# Shaping an antibody interface against a MazG domain protein

The target is a Bacteroidota protein containing a putative catalytic core domain of the NTP pyrophosphohydrolase MazG. The binding site is a strongly acidic patch of helices and loops, and the binder is an antibody Fv with a heavy chain (HC) and a light chain (LC).

Target sequence: MEQKDFILREIEKIGLIISSIRQKLFGGKENLSLTIENKINDASGMLLEESDFNLNEFLSLNIEESNEYISTFKGFNNENIELLADCISQICMTDNSGGSKKYLEKALQLYELCNLKSKTYSLKRENKIVTLANDIRNKTTDNQTN

Starting design: VH: QVQLQESGPGLVKPSETLSLTCTVSGFSIRKYWFHWVRQAPGKGLEWLGVIFPSGKTTYNTPFTSRLTISVDTSKNQFSLKLSSVTAADTAVYYCARAEFPSIDHWGQGTLVTVSS VL: EIVLTQSPDFQSVTPKEKVTITCRASQSIDEHLHWYQQKPDQSPKLLIKHASTLASGIPSRFSGSGSGTDFTLTINSLEAEDAATYYCQQVYTSPRTFGQGTKLEIK

The two are predicted to dock like this:
């Protein structure tokens, strides 16, 4: 199997794992007793088991380290990086607590990484960035109304 | 099992280049970050720099013009070269492995003395 | 560059005491702080990562806390083998800096 075929298989594998995570967490009846941390831990377990990507550790890395870690996985092309950002963002949007700000900031960093790597404009991704940035701002200032 | 071992000359003359090698074994080097840290006698720890699996390096600011960190994956070796040394560069030099940002394994360290 | 200031520089302690070491950062580093232990004539060893997560194989008497600028390493029941120098390290931004160290000695 050629090196190019291996890379394409890694890309497909990561995409399927992220899709499976989203289906498990959002594809049926949602368990309202699950916390953001429980959902992140579930996602991390699936990624770690299937691809050796450690989501829990990744979420604690700074920007420079995050970019270097994710670059070691051939399966994380721009599409899959954006899907991971979508997944993290979706997990955090199910709960309007301030405790999710760290994860939303990570999702924003991933969208910006896609912009840097693609060097092309994506209106769809820019809309996600604007929406996410507004959500982060609202979580930090919305409490002044009480 | 997991081993990092520094090697190189223990004595270097002022203005010359300090050159050290870290030989690693017991793990795949492709997923880890490798650091160099030094400790002057009786002093604290000083971070020198890191090399990522991509081959990219980041150096501590005072060393950006003098320091080169490199990797030879075929030999499982990491190298440090520090040019134009002075007595202030006398220290124990450690190579170290980090699984993510945290250094989880350290070499034994090797003392390098800069003296004429 | 982010400066980390540890307190105290030195402490003489009695076994079984609770010991607290602090580390203050010159700017916020969120929770991007690690703690290392260095026994005499040994290489450093990771104790705590990400301010509060105990590293593998480290006894539960060690704990870490804090975020932002103020961080604490606690040893709940000091043992004789804990005599060492302790360093905090920030990994928030380059360069990755260490605190000056806190030396613990047993009375």
């Amino acid at each position: 199997m050629e090196q190019k075929d291996f890379i394409l298989r890694e890309i497909e594998k990561i995409g399927l794992i992220i899709s499976s995570i989203r289906q498990k967490l959002f594809g049926g009846k949602e368990n309202l007793s699950l916390t953001i941390e429980n959902k992140i831990n579930d996602a991390s377990g699936m990624l770690l088991e299937e691809s050796d990507f450690n989501l829990n550790e990744f979420l604690s890395l700074n920007i420079e380290e995050s970019n270097e870690y994710i670059s070691t996985f051939k399966g994380f092309n721009n599409e899959n990086i954006e899907l991971l950002a979508d997944c993290i963002s979706q997990i955090c949007m199910t709960d309007n607590s301030g405790g999710s700000k760290k994860y939303l900031e990570k999702a924003l960093q991933l969208y910006e990484l896609c912009n840097l790597k693609s060097k092309t404009y994506s209106l769809k991704r820019e809309n996600k960035i604007v929406t996410l940035a507004n959500d982060i701002r609202n979580k930090t200032t919305d409490n002044q109304t009480n | 099992q997991v081993q990092l071992q520094e090697s190189g000359p223990g004595l270097v003359k002022p203005s010359e280049t300090l050159s050290l090698t870290c030989t690693v074994s017991g793990f795949s080097i492709r997923k880890y970050w490798f650091h160099w840290v030094r400790q002057a006698p009786g002093k604290g720890l000083e971070w020198l720099g890191v090399i990522f699996p991509s081959g990219k390096t980041t150096y501590n600011t005072p060393f950006t013009s003098r320091l080169t960190i490199s990797v030879d994956t075929s030999k499982n070796q990491f190298s440090l070269k520090l040019s134009s040394v002075t007595a202030a560069d006398t220290a124990v030099y450690y190579c170290a492995r980090a699984e993510f940002p945290s250094i989880d394994h350290w070499g034994q360290g090797t003392l390098v003395t800069v003296s004429s | 560059e982010i400066v980390l200031t540890q307190s105290p520089d030195f402490q003489s302690v009695t076994p079984k005491e609770k010991v607290t070491i602090t580390c203050r950062a010159s700017q916020s580093i969120d929770e991007h702080l690690h703690w290392y232990q260095q026994k005499p004539d040994q290489s450093p060893k990771l104790l705590i990562k990400h301010a509060s997560t105990l590293a593998s194989g480290i006894p539960s008497r060690f704990s870490g806390s804090g975020s932002g600028t103020d961080f604490t390493l606690t040893i709940n029941s000091l043992e004789a083998e804990d005599a060492a120098t302790y360093y905090c390290q920030q990994v928030y931004t380059s360069p990755r800096t260490f605190g000056q160290g806190t030396k613990l000695e047993i009375k």

Numbering runs sequentially along each chain, without an antibody numbering scheme. The target presents carboxylates at D52, E57, E64, E65 and E68, packing surfaces at L61, Y69 and T72, and hydrogen-bonding groups at S60 and N62.

All structures and outcomes here are computed rather than measured, with each effect resting on a structure prediction model's score for the interface. Each variant is made from the best design so far, called the parent, and compared with it.

## HC CDR2 and the LC loops

Q: HC F52 rests against target E68, while LC H50 hydrogen-bonds to target E57 and touches S60. What happens with HC F52N and LC H50N together?

A: The variant is predicted to bind more weakly, and the starting design remains the parent. Its placement on the target is too uncertain to read contacts from. Asparagine may be too small to stand in for one or both rings, but the two effects cannot be separated.

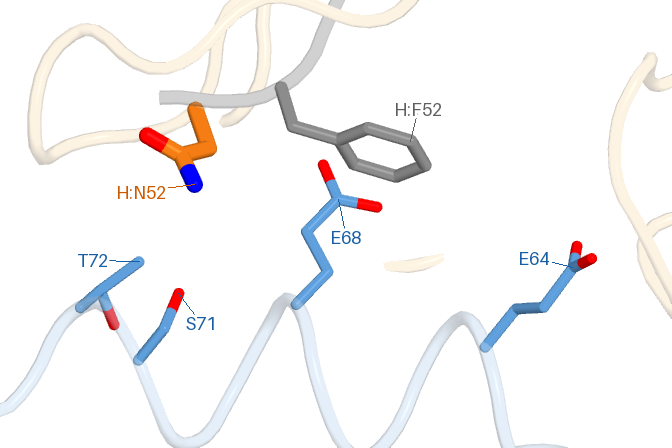
HC F52N near target E64, E68, S71 and T72, with the old side chain gray, the new one orange and target residues blue. These views use one predicted model apiece and draw its polar contacts as dashes; a bond that most other predictions lack is treated as absent in the text.

Q: LC P95, in CDR3, makes no consistent contact with the target. Does LC P95V matter?

A: It is predicted to bind far more tightly and becomes the parent. The valine makes no consistent contact either, but other residues adjust. HC K56 gains a salt bridge to target E64 and packing against E68, LC S94 gains a hydrogen bond to target E64, and HC W33 loses its contact with target Y69. Proline restricts the backbone, so removing it plausibly lets the loop settle differently around the acidic helix.

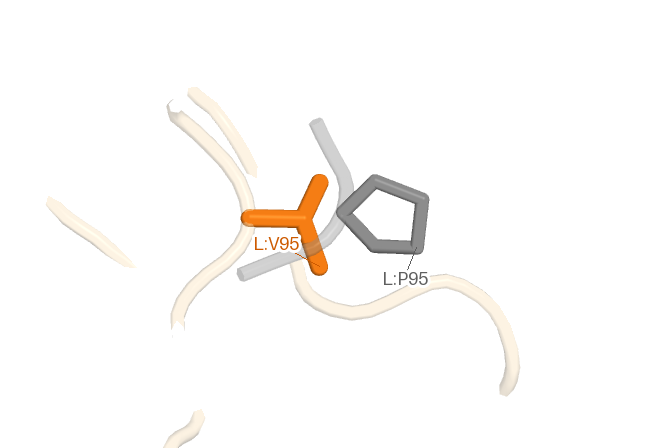
LC P95V, with no target residue close enough to be drawn.

Q: In this parent, HC F52 lies against target E65 and E68, and LC S94 hydrogen-bonds to target N62 and E64. How do HC F52K and LC S94H fare?

A: The pair is far inferior by the score and is dropped. No reliable binding arrangement emerges. Although lysine complements the nearby negative charge, it lacks phenylalanine's flat packing face, and histidine may crowd the space that serine fits. Either could be responsible.

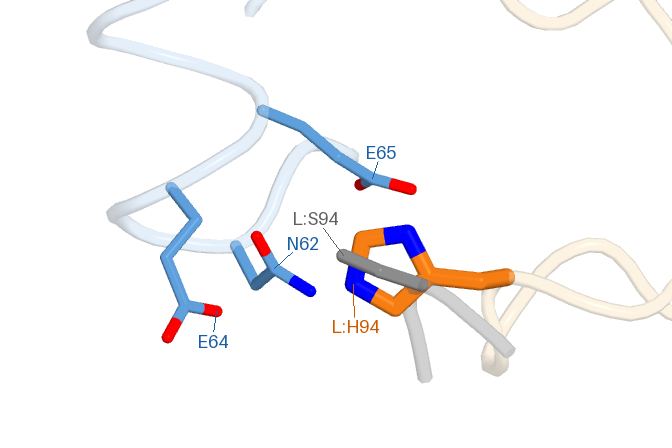
LC S94H beside target N62, E64 and E65.

## The HC loops and their LC neighbours

Q: HC K31, in CDR1, forms a salt bridge with target D52, and HC P53, in CDR2, sits against target T72. What follows from HC K31V with HC P53K?

A: These changes are predicted to impair binding greatly, so the parent stays. The complex cannot be modelled with confidence. Valine cannot form the salt bridge, and lysine puts a long, flexible chain where a compact ring was, so both are plausible causes.

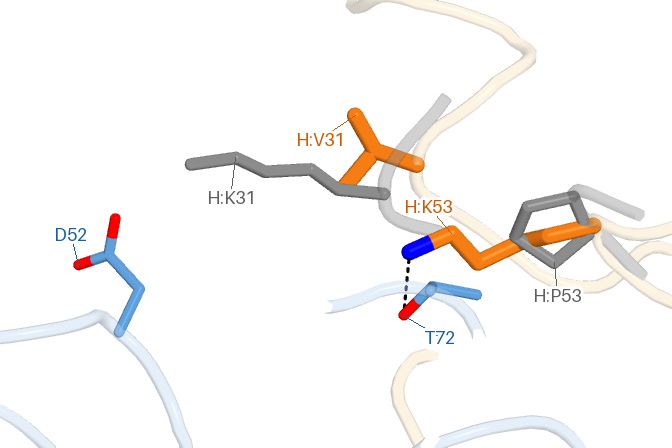
HC P53K and HC K31V with target D52 and T72.

Q: HC S54 hydrogen-bonds to target E68, and LC Y92 bonds through its backbone to target N62. What do HC S54G and LC Y92N do?

A: The variant is predicted to bind much more weakly and is set aside. LC N92 keeps the backbone bond, whereas HC G54 has no lasting target contact. Losing the hydroxyl that served target E68 is a likely cost, though removing the tyrosine ring may also contribute.

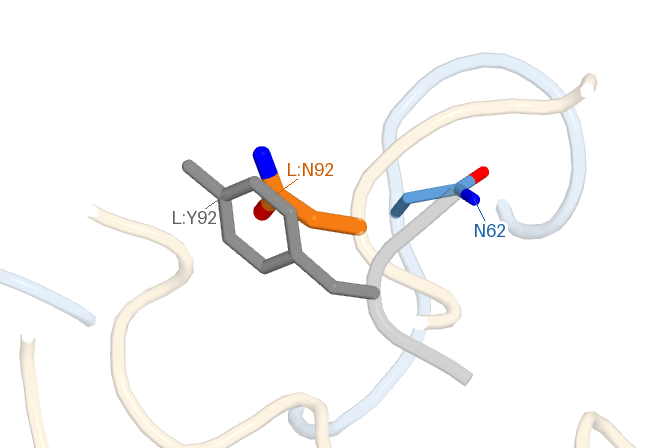
LC Y92N next to target N62.

Q: HC P101, in CDR3, touches target L61, and LC Y92 has its backbone bond to target N62. What is the effect of HC P101M plus LC Y92F?

A: By the score this variant is inferior, and the parent is kept. HC M101 reaches target S60 as well as L61, and HC F100 also picks up target L61. However, LC F92 loses the backbone bond, LC S94 loses its bond to target E64, and HC K56 stops packing against target E68. The extra nonpolar contact apparently does not repay these losses.

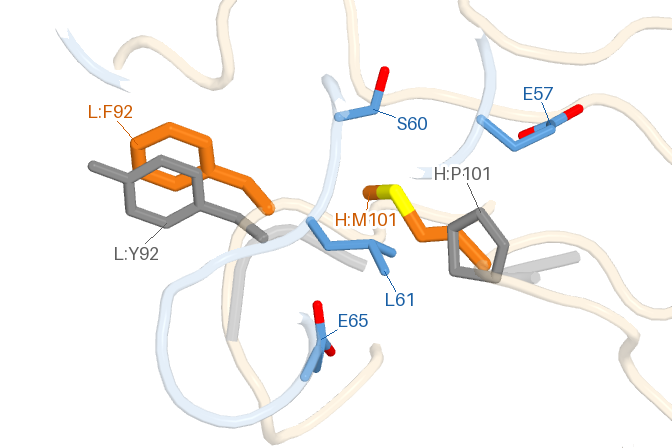
HC P101M and LC Y92F with target E57, S60, L61 and E65.

Q: HC I29, in CDR1, has no regular partner on the target. How does HC I29K compare?

A: Predicted binding is essentially unchanged, and the change is not carried forward. The lysine finds no partner either, which suggests that added positive charge does little unless it reaches the acidic surface.

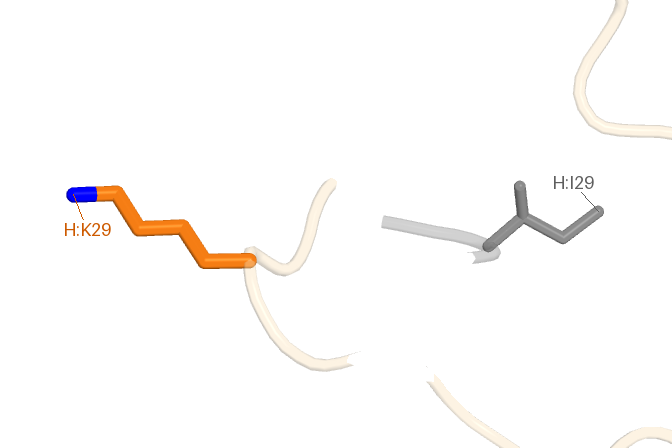
HC I29K, with the old binder laid onto the new pose and no target residue near enough to be drawn.

Q: HC S54 hydrogen-bonds to target E68, and the framework residue LC K49 forms a salt bridge with target E57. What comes of HC S54N and LC K49H?

A: Binding is predicted to be much weaker, and neither change is kept. The model gives no dependable placement for this variant. Histidine is shorter than lysine and mostly uncharged at neutral pH, so it probably serves target E57 poorly. Asparagine may also fail to reproduce serine's bonding geometry.

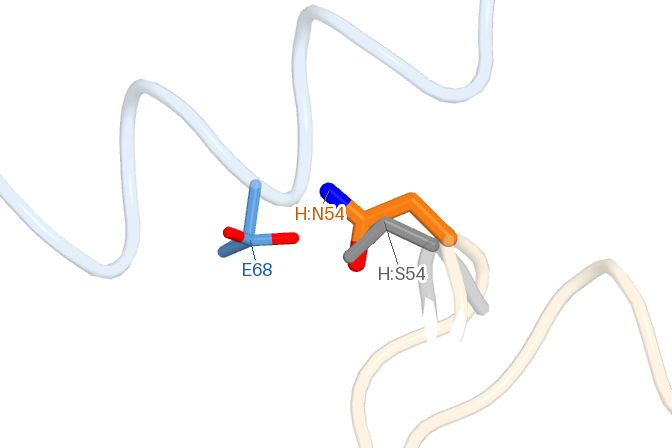
HC S54N near target E68, with the variant laid onto the parent's pose.

Q: HC F52 now contacts target E65 and E68, and LC H50 hydrogen-bonds to target E57. How do HC F52N and LC H50N behave in a parent carrying LC P95V?

A: They are predicted to impair binding severely, and the parent stands. Again the binding arrangement is uncertain. A loss in both backgrounds suggests that at least one of these rings supports the interface, whichever of the two residues occupies LC position 95.

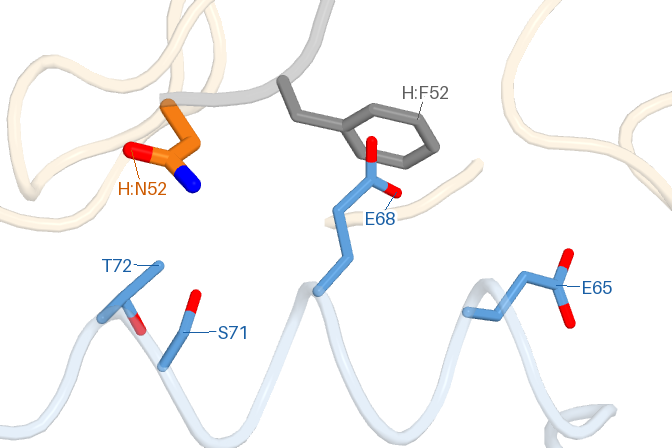
HC F52N among target E65, E68, S71 and T72.

## HC CDR3 and CDR2

Q: HC G55 has no consistent target contact, while HC F100, in CDR3, lies against target E57 and Y69. What results from HC G55E with HC F100T?

A: The variant is superior by the score and becomes the parent. HC T100 retains both packing contacts and adds a hydrogen bond to target E57. HC E55 finds no steady partner, and HC K56 loses its packing against target E68. Threonine's hydroxyl suits a carboxylate and may help, but an indirect benefit from HC G55E is also possible.

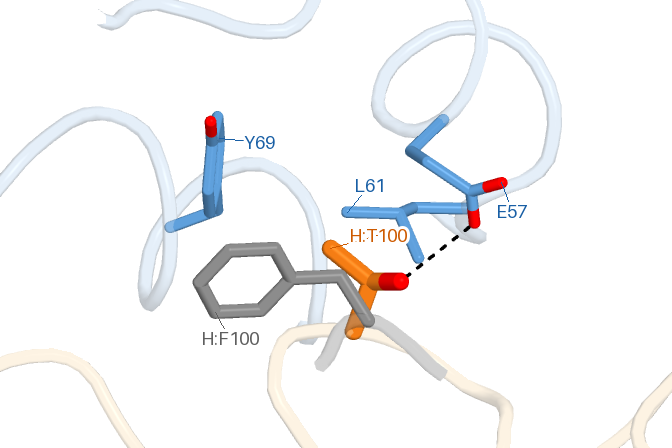
HC F100T with target E57, L61 and Y69.

Q: HC T100 bonds to target E57 and packs against it and Y69, and LC S94 now hydrogen-bonds to target N62. What about HC T100I with LC S94N?

A: This pair is predicted to bind far more weakly and is discarded. HC I100 keeps the packing and adds target L61, but its side chain cannot hydrogen-bond. LC N94 bonds to target E64 in place of N62. The lost hydroxyl, the shifted LC bond or both could account for the decline.

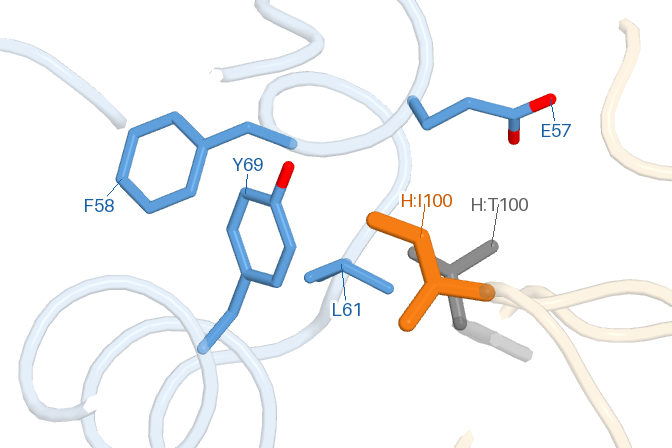
HC T100I with target E57, F58, L61 and Y69.

Q: HC K56 forms a salt bridge with target E64, and HC T100 engages target E57 and Y69. How do HC K56R and HC T100F perform?

A: Together they are predicted to impair binding, leaving the parent in place. HC R56 bridges to both target E64 and E68, and HC T58 gains a hydrogen bond to target E64. HC F100 packs against target N54, E57 and Y69 but gives up threonine's hydrogen bond. With so much gained, the contacts do not readily explain the result.

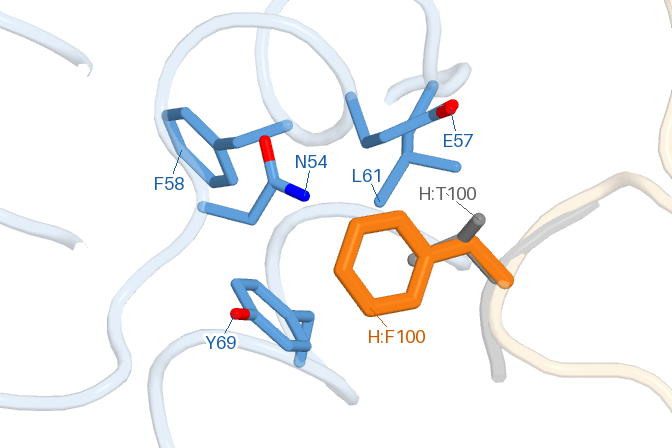
HC T100F with target N54, E57, F58, L61 and Y69.

Q: HC P53 still rests on target T72. What does HC P53K do alone?

A: The variant is far inferior by the score and is not retained. The lysine only grazes target Y69 and T72. HC T100 shifts its packing from target E57 to L61, LC H50 loses its bond to target E57, and LC E31 loses a salt bridge to target K102. Because this single change disturbs both chains, the proline probably helps set the loop's shape and the seating of the whole Fv.

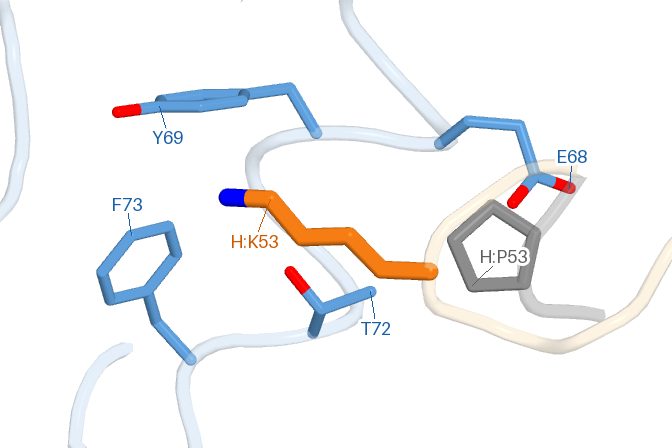
HC P53K near target E68, Y69, T72 and F73.

Q: HC T100 hydrogen-bonds to target E57 and packs against it and Y69, while HC P101 touches target L61. What happens with HC T100F and HC P101S?

A: The variant is predicted to bind more tightly and becomes the parent. HC F100 spreads across target N54, E57, L61 and Y69, while HC S101 only brushes target L61 and E65. HC F52 shifts from target E65 to E64, HC K56 regains packing against target E68, and HC T58 bonds to target E64. LC S94 loses its bond to target N62. Serine may free the loop so that the ring fits better. Since HC T100F also appears in an inferior variant, its value seems to depend on the accompanying change.

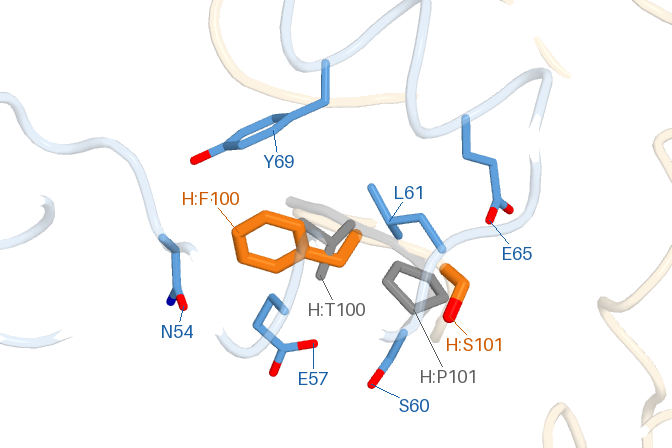
HC T100F and HC P101S with target N54, E57, S60, L61, E65 and Y69.

## The whole interface

That last variant is the best overall. It carries LC P95V, HC G55E and HC P101S, with HC position 100 back at its original phenylalanine. It is predicted to bind far more tightly than the starting design, and its interface is modelled with confidence.

Final design: VH: QVQLQESGPGLVKPSETLSLTCTVSGFSIRKYWFHWVRQAPGKGLEWLGVIFPSEKTTYNTPFTSRLTISVDTSKNQFSLKLSSVTAADTAVYYCARAEFSSIDHWGQGTLVTVSS VL: EIVLTQSPDFQSVTPKEKVTITCRASQSIDEHLHWYQQKPDQSPKLLIKHASTLASGIPSRFSGSGSGTDFTLTINSLEAEDAATYYCQQVYTSVRTFGQGTKLEIK

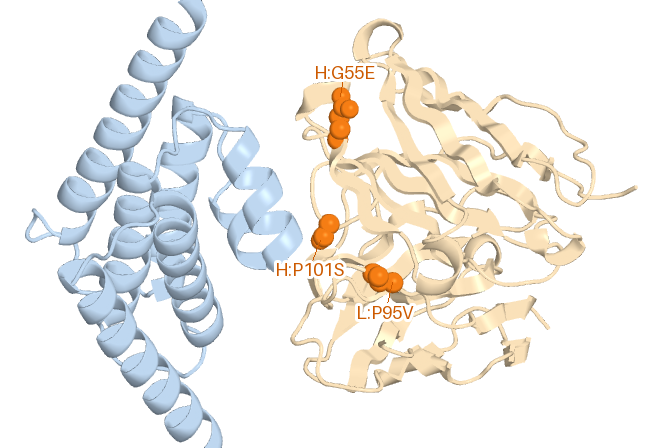
The final complex, with the target pale blue, the binder pale orange and side chains that differ from the start as orange spheres.

The predictions favor positive charges and hydrogen-bond donors placed directly at the target's carboxylates. HC K31 meets target D52, LC K49 and H50 meet target E57, HC K56 and T58 meet target E64, and LC R96 spans target E64 and E65. The small hydroxyl side chain of HC S54 serves target E68. LC H32 bonds to the backbone of target S60, and the backbone of LC V91 and T93 holds target N62.

For packing, the favored designs keep aromatic rings at HC W33 and F52 and a proline at HC position 53 against target T72. HC position 100 covers target E57 and Y69, either as threonine beside HC P101 or, better by the score, as phenylalanine beside HC S101. Valine in place of proline at LC position 95 gives the only gain traceable to a single change, despite lacking a steady target contact.

The clearest change to avoid is HC P53K. The predictions also disfavor variants that replace HC K31, F52 or S54, or LC K49, H50, Y92 or S94, and those carrying HC K56R, T100I or P101M, although that evidence comes only from paired changes. They favor keeping the existing polar partners and rings while adjusting the CDR3 loops that position them, over simply adding charge or contacts.